The starting design is an antibody Fv set against the Clostridium immunity protein Imm6, or possibly one domain of it.

Target: MNTQDIIDFLEDNDISEIEELKSDDESIILKLYYDFDQDETSAARAYANEESDVEEDSDEWYRDWYLAYLYDIAKDTLEEILEEMNEEFNTSSLLKIIPDNASSSEYMKFAAIVCSEEYEEDLEEELNDYV

Starting design: VH: EVKLEESGGGLVQPGGSMKLSCAASGFTFSQGLVDWVRQSPEKGLEWVAEIKNKAGSAAIHYAESVKGRFTVSRDDSKSSVYLQMNSLRAEDTGIYYCSGRGYEYWGQGTLVTVSA VL: QVVLTQSPGIMSASPGEKVTITCSASSSVYTVYWFQQKPGTSPKLWIYSTSYLESGVPARFRGSGSGTSYSLTISRMEAEDAATYYCQQGYNFPPTFGGGTKLEIK

Predicted starting complex, target first:
Amino acid sequence: MNTQDIIDFLEDNDISEIEELKSDDESIILKLYYDFDQDETSAARAYANEESDVEEDSDEWYRDWYLAYLYDIAKDTLEEILEEMNEEFNTSSLLKIIPDNASSSEYMKFAAIVCSEEYEEDLEEELNDYV
Amino acid sequence: EVKLEESGGGLVQPGGSMKLSCAASGFTFSQGLVDWVRQSPEKGLEWVAEIKNKAGSAAIHYAESVKGRFTVSRDDSKSSVYLQMNSLRAEDTGIYYCSGRGYEYWGQGTLVTVSA
Amino acid sequence: QVVLTQSPGIMSASPGEKVTITCSASSSVYTVYWFQQKPGTSPKLWIYSTSYLESGVPARFRGSGSGTSYSLTISRMEAEDAATYYCQQGYNFPPTFGGGTKLEIK
């Protein structure tokens, strides 16, 4: 597995600001950002208003509907990119959100572990040290 | 590599004005929250202002101590954020930092001294 | 706004000593961030989301806490750990920082 090839692939898929949290011959752990655009945040607001019975901009509306929608967009998009990467480089990966000190409608942070297919360690256990 | 660099600090008299700049490389301000934070011996670290991107409704917020006197602006084409400071007071003296991604990135700071 | 009160304001520790720095919030917050600052430099993120070490932070550091009570612990003090440490919250607007704890090596 080549770390620079992984980073280049992610950058070619419009993932910028990649930070290597851990890098060795067996696995790498990366910090990634998903930056929302105005179409995505507008869609999340529409979803939360149309699908929930709760008051707009209340704590429940925001956390359980609005951010939940944005999380699904970010996670699904990043996982799709990682699946393509795994096919290209014969790797395995796992993605988890990194909690922030405030709710954010601008971006979400994720940690991703990437390793070769024959790597035998528990990916989730290893990744949890960084989220 | 992300770098933030503040500039524009210096000596100014009370009641004067000054404009600080924050330039970024390796980080796009159009994609994230930017904060201004200042540091003085008396008050330590003090949040001054924030500016969000368009996805965050381009919201701008100010600390009560500077509201009405300070104005934040951004120029995404220059990867820069600005802090216009008016009606400066002695208590505004300090090192001013810009910070990105929720205080994950900091510049080196620029010193503002407000003294007669 | 939330006031973060750090204790102690200044302390000294010998190499190998356990160090605990506390951060008390005037009202409940979900999490705090910790920053390390050495003289002549800007603050550096050290511990995020209460308990997770930023990249490059030695494993001897530990963060813990919830609600109104948070702490940063160094299991065995090293000379390079001498610095000022700040806690920070952004959950209750506006963002606020603690007054800092200056940690010196004996």

Numbering runs sequentially along each chain. Heavy-chain R101 and E104 form salt bridges with the target's strands, while the light chain meets the target's I98–N101 loop and C-terminal end. All structures and outcomes here are computed predictions, plausible but untested.

## Step 1: heavy-chain 33, light-chain 52

Q: How does the design fare with heavy-chain L33P and light-chain Y52I?

A: It probably outperforms the start by a wide margin, and both substitutions carry forward. In CDR-H1, proline trades a backbone hydrogen bond to target E106 for packing against it. In CDR-L2, isoleucine gives up tyrosine's hydrogen bond to the target's V131 backbone but touches both Y130 and V131, a plausible fit for a nonpolar side chain. Either substitution could be responsible.

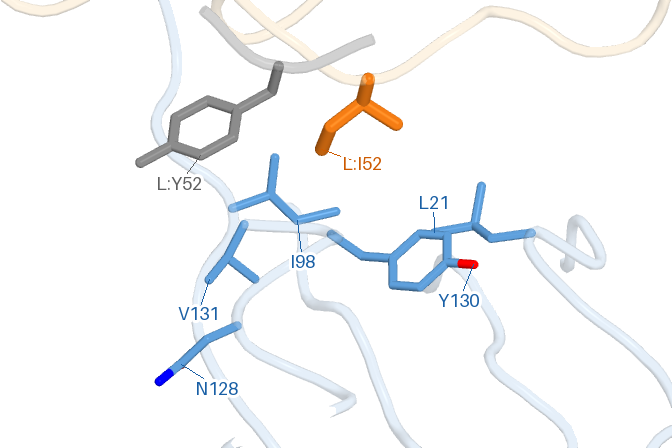
Light-chain Y52I near target Y130 and V131, with the old side chain gray, the new one orange and target residues blue. The close-ups each come from a single predicted structure, whose polar contacts are dashed; the text counts only contacts that most of the models share.

## Step 2: heavy-chain 101, light-chain 48

Q: What do heavy-chain R101T and light-chain Y48N do to predicted affinity?

A: It falls sharply, and both are dropped. The CDR-H3 arginine bridges target E17 and D35 and lies against target Y33 and Y107, while the framework tyrosine touches target K31. The variant cannot be placed reliably on the target. Threonine lacks arginine's reach and charge, a likely but unisolated cause.

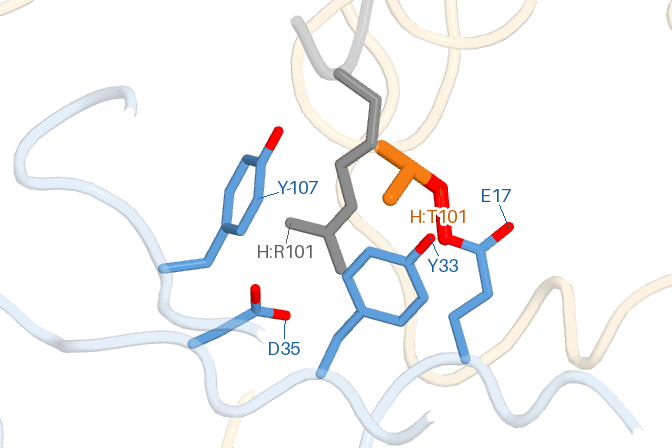
Heavy-chain R101T with target E17, Y33, D35 and Y107.

## Step 3: position 54 of each chain

Q: Should I worry about heavy-chain K54N with light-chain E54P?

A: Yes, binding is predicted to worsen, so neither stays. Asparagine in CDR-H2 loses most of lysine's contact with target Q38, and the salt bridge from heavy-chain K52 to target E106 disappears. Proline removes a negative charge near target E19, which might ordinarily help, but any benefit appears outweighed.

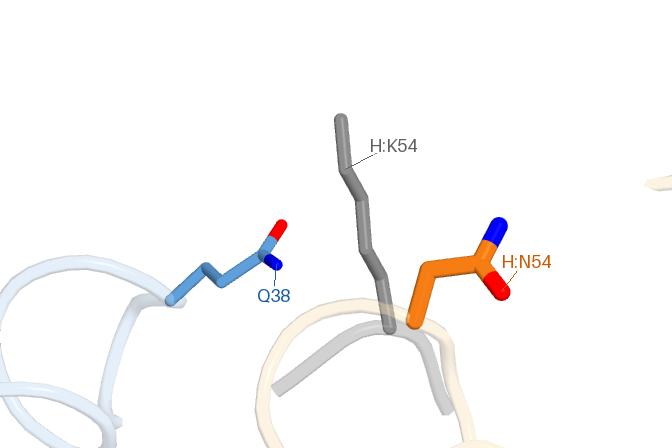
Heavy-chain K54N beside target Q38.

## Step 4: light-chain 49

Q: How does light-chain S49I compare with the best design so far?

A: It probably underperforms, and serine remains. Isoleucine rests against target P99 and V131 but cannot make serine's hydrogen bond to the P99 backbone. The heavy chain also loses bonds to target E106 and Y107, suggesting that extra bulk in this part of CDR-L2 shifts the wider interface.

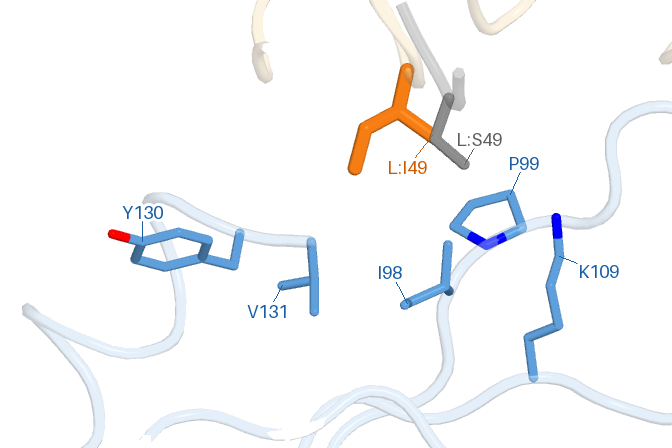
Light-chain S49I near target P99 and V131.

## Step 5: light-chain 49 and 91

Q: How does predicted affinity respond to light-chain S49G and Y91W?

A: It rises, and both are kept. Glycine gives up the hydrogen bond to target P99 and only grazes the surface. In CDR-L3, tryptophan preserves tyrosine's packing on target R63 and backbone bond with N101, and also reaches L67 and A102. Its broader ring may cover this patch better, though this step cannot separate the two substitutions.

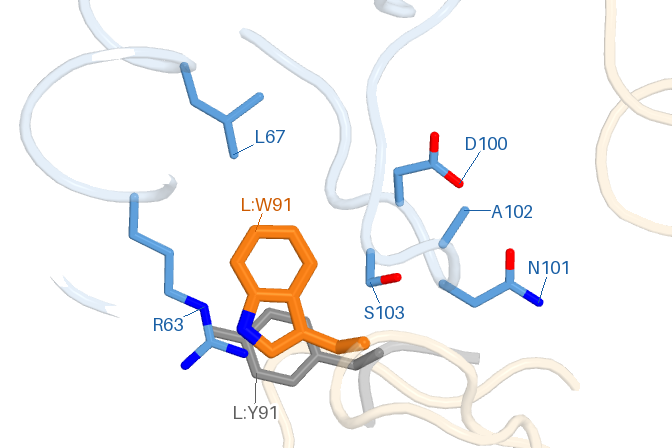
Light-chain Y91W with target R63, L67, N101 and A102.

## Step 6: light-chain 51 and 52

Q: Are light-chain S51L and I52P cause for concern?

A: Yes, predicted binding weakens, and both are discarded. Leucine presses against target D129, which serine only brushes, but a hydrocarbon offers little to an acid. Proline loses isoleucine's contacts with target I98 and Y130 and finds no stable replacement. Either change could explain the decline.

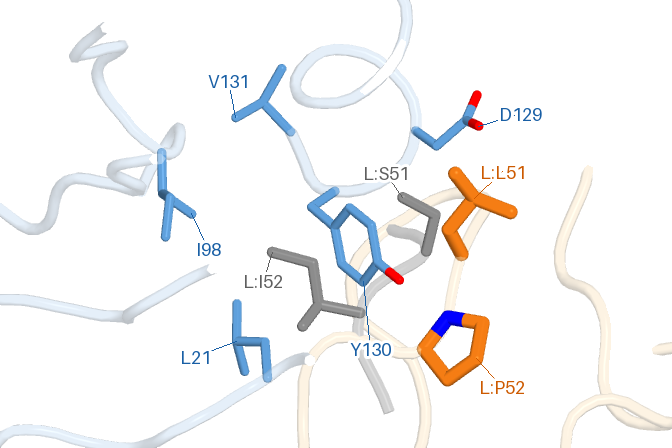
Light-chain I52P and S51L near target I98, D129 and Y130.

## Step 7: light-chain 31

Q: How does light-chain T31I measure up?

A: It probably beats the best design so far and takes its place. Threonine in CDR-L1 touches target P99, D100 and N101; isoleucine keeps P99 and D100 and may suit the nonpolar proline ring better. Elsewhere, heavy-chain E104 regains a salt bridge with target K31 and heavy-chain Y105 hydrogen-bonds to target E17, so some benefit may be indirect.

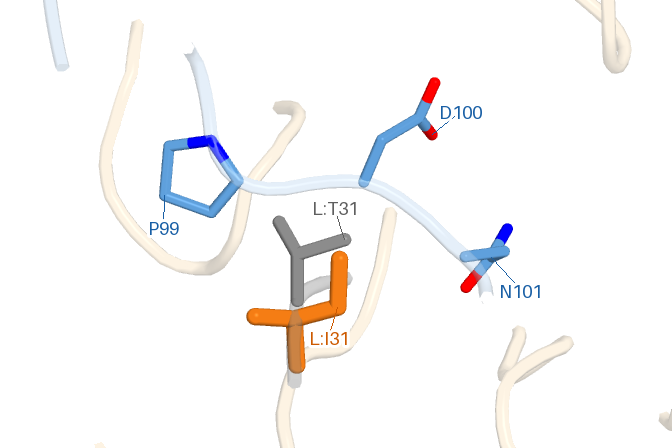
Light-chain T31I with target P99, D100 and N101.

## Step 8: heavy-chain 105, light-chain 49

Q: Which way does predicted affinity move with heavy-chain Y105H and light-chain G49I?

A: It drops steeply, and neither is retained. Histidine preserves tyrosine's hydrogen bond to target E17. Isoleucine again adds contact with target P99 and V131, while light-chain I31 loses P99 and heavy-chain R101 loses its backbone bond to target Y107. The echo of step 4 suggests crowding, although histidine may contribute.

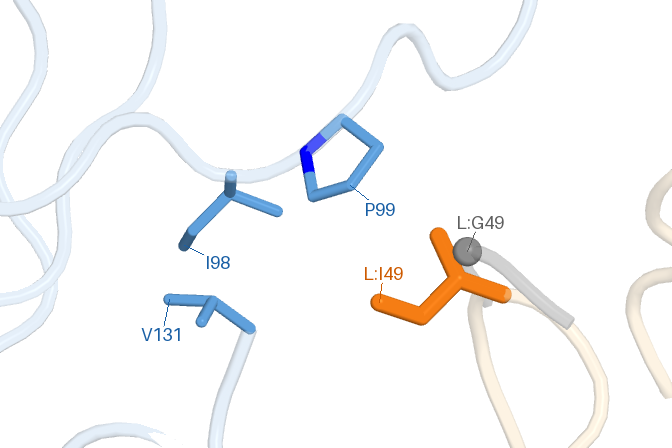
Light-chain G49I near target I98, P99 and V131.

## Step 9: light-chain 49

Q: Should I worry about light-chain G49S?

A: No, predicted binding is about the same, and glycine stays. Serine restores the hydrogen bond to the target's P99 backbone without evident benefit. Small size seems to matter more than that bond, and this reversal points to tryptophan as the likelier source of the gain in step 5.

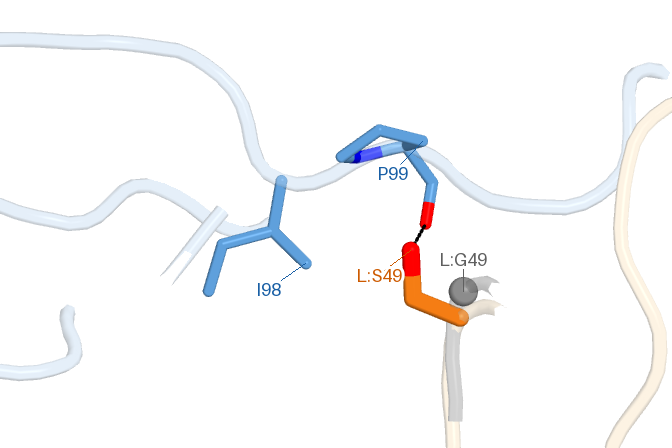
Light-chain G49S beside target I98 and P99.

## Step 10: heavy-chain 54

Q: How does heavy-chain K54I compare with the best design so far?

A: It probably matches it, so lysine remains. Isoleucine sits against target Q38, which lysine now scarcely reaches. Neither the closer contact nor the lost charge appears to matter much.

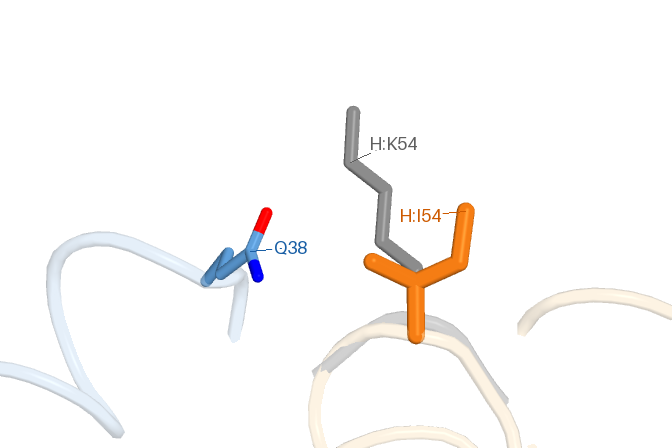
Heavy-chain K54I beside target Q38.

## Step 11: light-chain 90

Q: What happens to predicted affinity with light-chain G90R?

A: It falls a long way, and glycine is retained. Arginine forms a salt bridge with target D100, but the CDR-L3 backbone bond to target N101 disappears. Light-chain I31 and I52 lose target P99 and Y130, respectively, and heavy-chain E104 ends up near the like-charged D100. Accommodating the long side chain apparently costs more than its salt bridge returns.

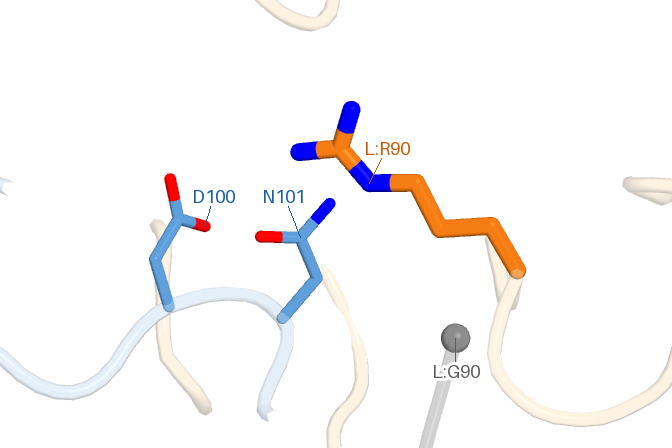
Light-chain G90R with target D100 and N101.

## Step 12: heavy-chain 101 and 105

Q: Should heavy-chain R101L and Y105R worry me?

A: Yes, binding is predicted to be much worse, and both are dropped. No dependable binding arrangement emerges. Leucine cannot replace arginine's salt bridges to target E17 and D35, and putting arginine in place of the tyrosine that bonds to E17 does not rescue the design. With step 2, this suggests heavy-chain R101 is an anchor.

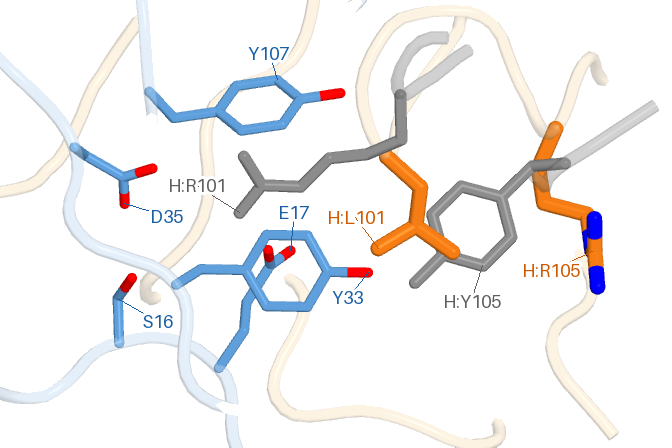
Heavy-chain R101L and Y105R near target E17, Y33, D35 and Y107.

## Step 13: heavy-chain 53, light-chain 52

Q: How does the design fare with heavy-chain N53S and light-chain I52Y?

A: It probably falls far behind the best design so far, so neither stays. Serine in CDR-H2 keeps the backbone bond to target E106 and replaces asparagine's packing there with a hydrogen bond. Tyrosine holds target V131 but exchanges Y130 for P99, and heavy-chain E104 again approaches target D100. This fits a preference for isoleucine, though serine may share the blame.

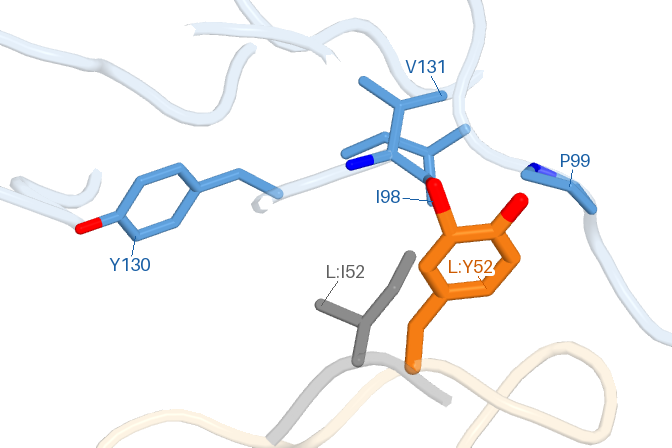
Light-chain I52Y with target P99, Y130 and V131.

## Step 14: light-chain 33

Q: How does light-chain Y33N change predicted affinity?

A: It holds roughly steady, and tyrosine stays. The shorter asparagine in CDR-L1 loses hydrogen bonds to target D100 and K109 and only skims N101. The contacts do not explain why this costs so little.

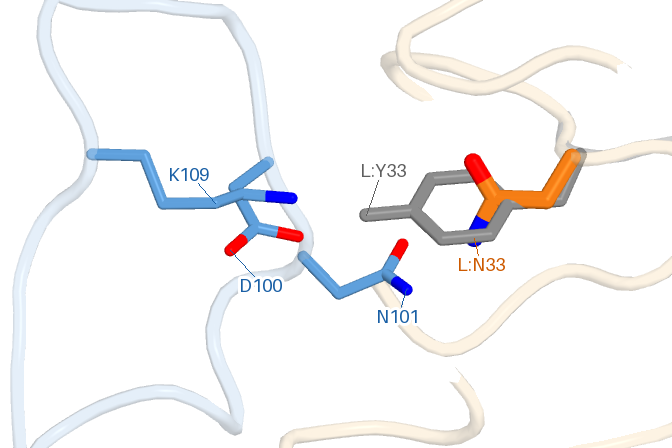
Light-chain Y33N with target D100, N101 and K109.

## What the target favors

The best design overall comes from step 7 and is predicted to bind far better than the start. It carries heavy-chain L33P and light-chain T31I, S49G, Y52I and Y91W.

Final design: VH: EVKLEESGGGLVQPGGSMKLSCAASGFTFSQGPVDWVRQSPEKGLEWVAEIKNKAGSAAIHYAESVKGRFTVSRDDSKSSVYLQMNSLRAEDTGIYYCSGRGYEYWGQGTLVTVSA VL: QVVLTQSPGIMSASPGEKVTITCSASSSVYIVYWFQQKPGTSPKLWIYGTSILESGVPARFRGSGSGTSYSLTISRMEAEDAATYYCQQGWNFPPTFGGGTKLEIK

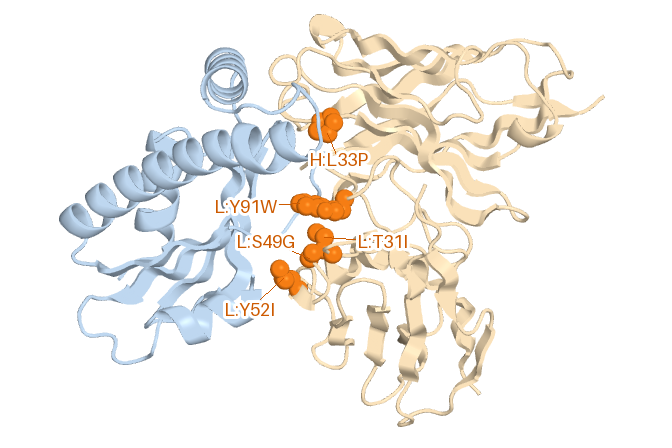
The whole final complex, with the target pale blue, the binder pale orange and side chains that differ from the start as orange spheres.

The predictions favor a charged heavy-chain core: R101 reaching target E17 and D35, and E104 facing target K31 and K109. Heavy-chain P33, K52 and N53 surround target E106, though their separate contributions are unresolved.

On the light chain, they favor nonpolar contacts: isoleucine at 31 against target P99, probably isoleucine at 52 against target Y130 and V131, and probably tryptophan at 91 over target R63 and A102. Light-chain 49 suits glycine or serine, and 90 suits glycine over arginine. Heavy-chain 54 tolerates isoleucine, and light-chain 33 tolerates asparagine.

The predictions argue against removing heavy-chain R101 or adding bulk at light-chain 49 or 90, even when that bulk brings a new contact or salt bridge.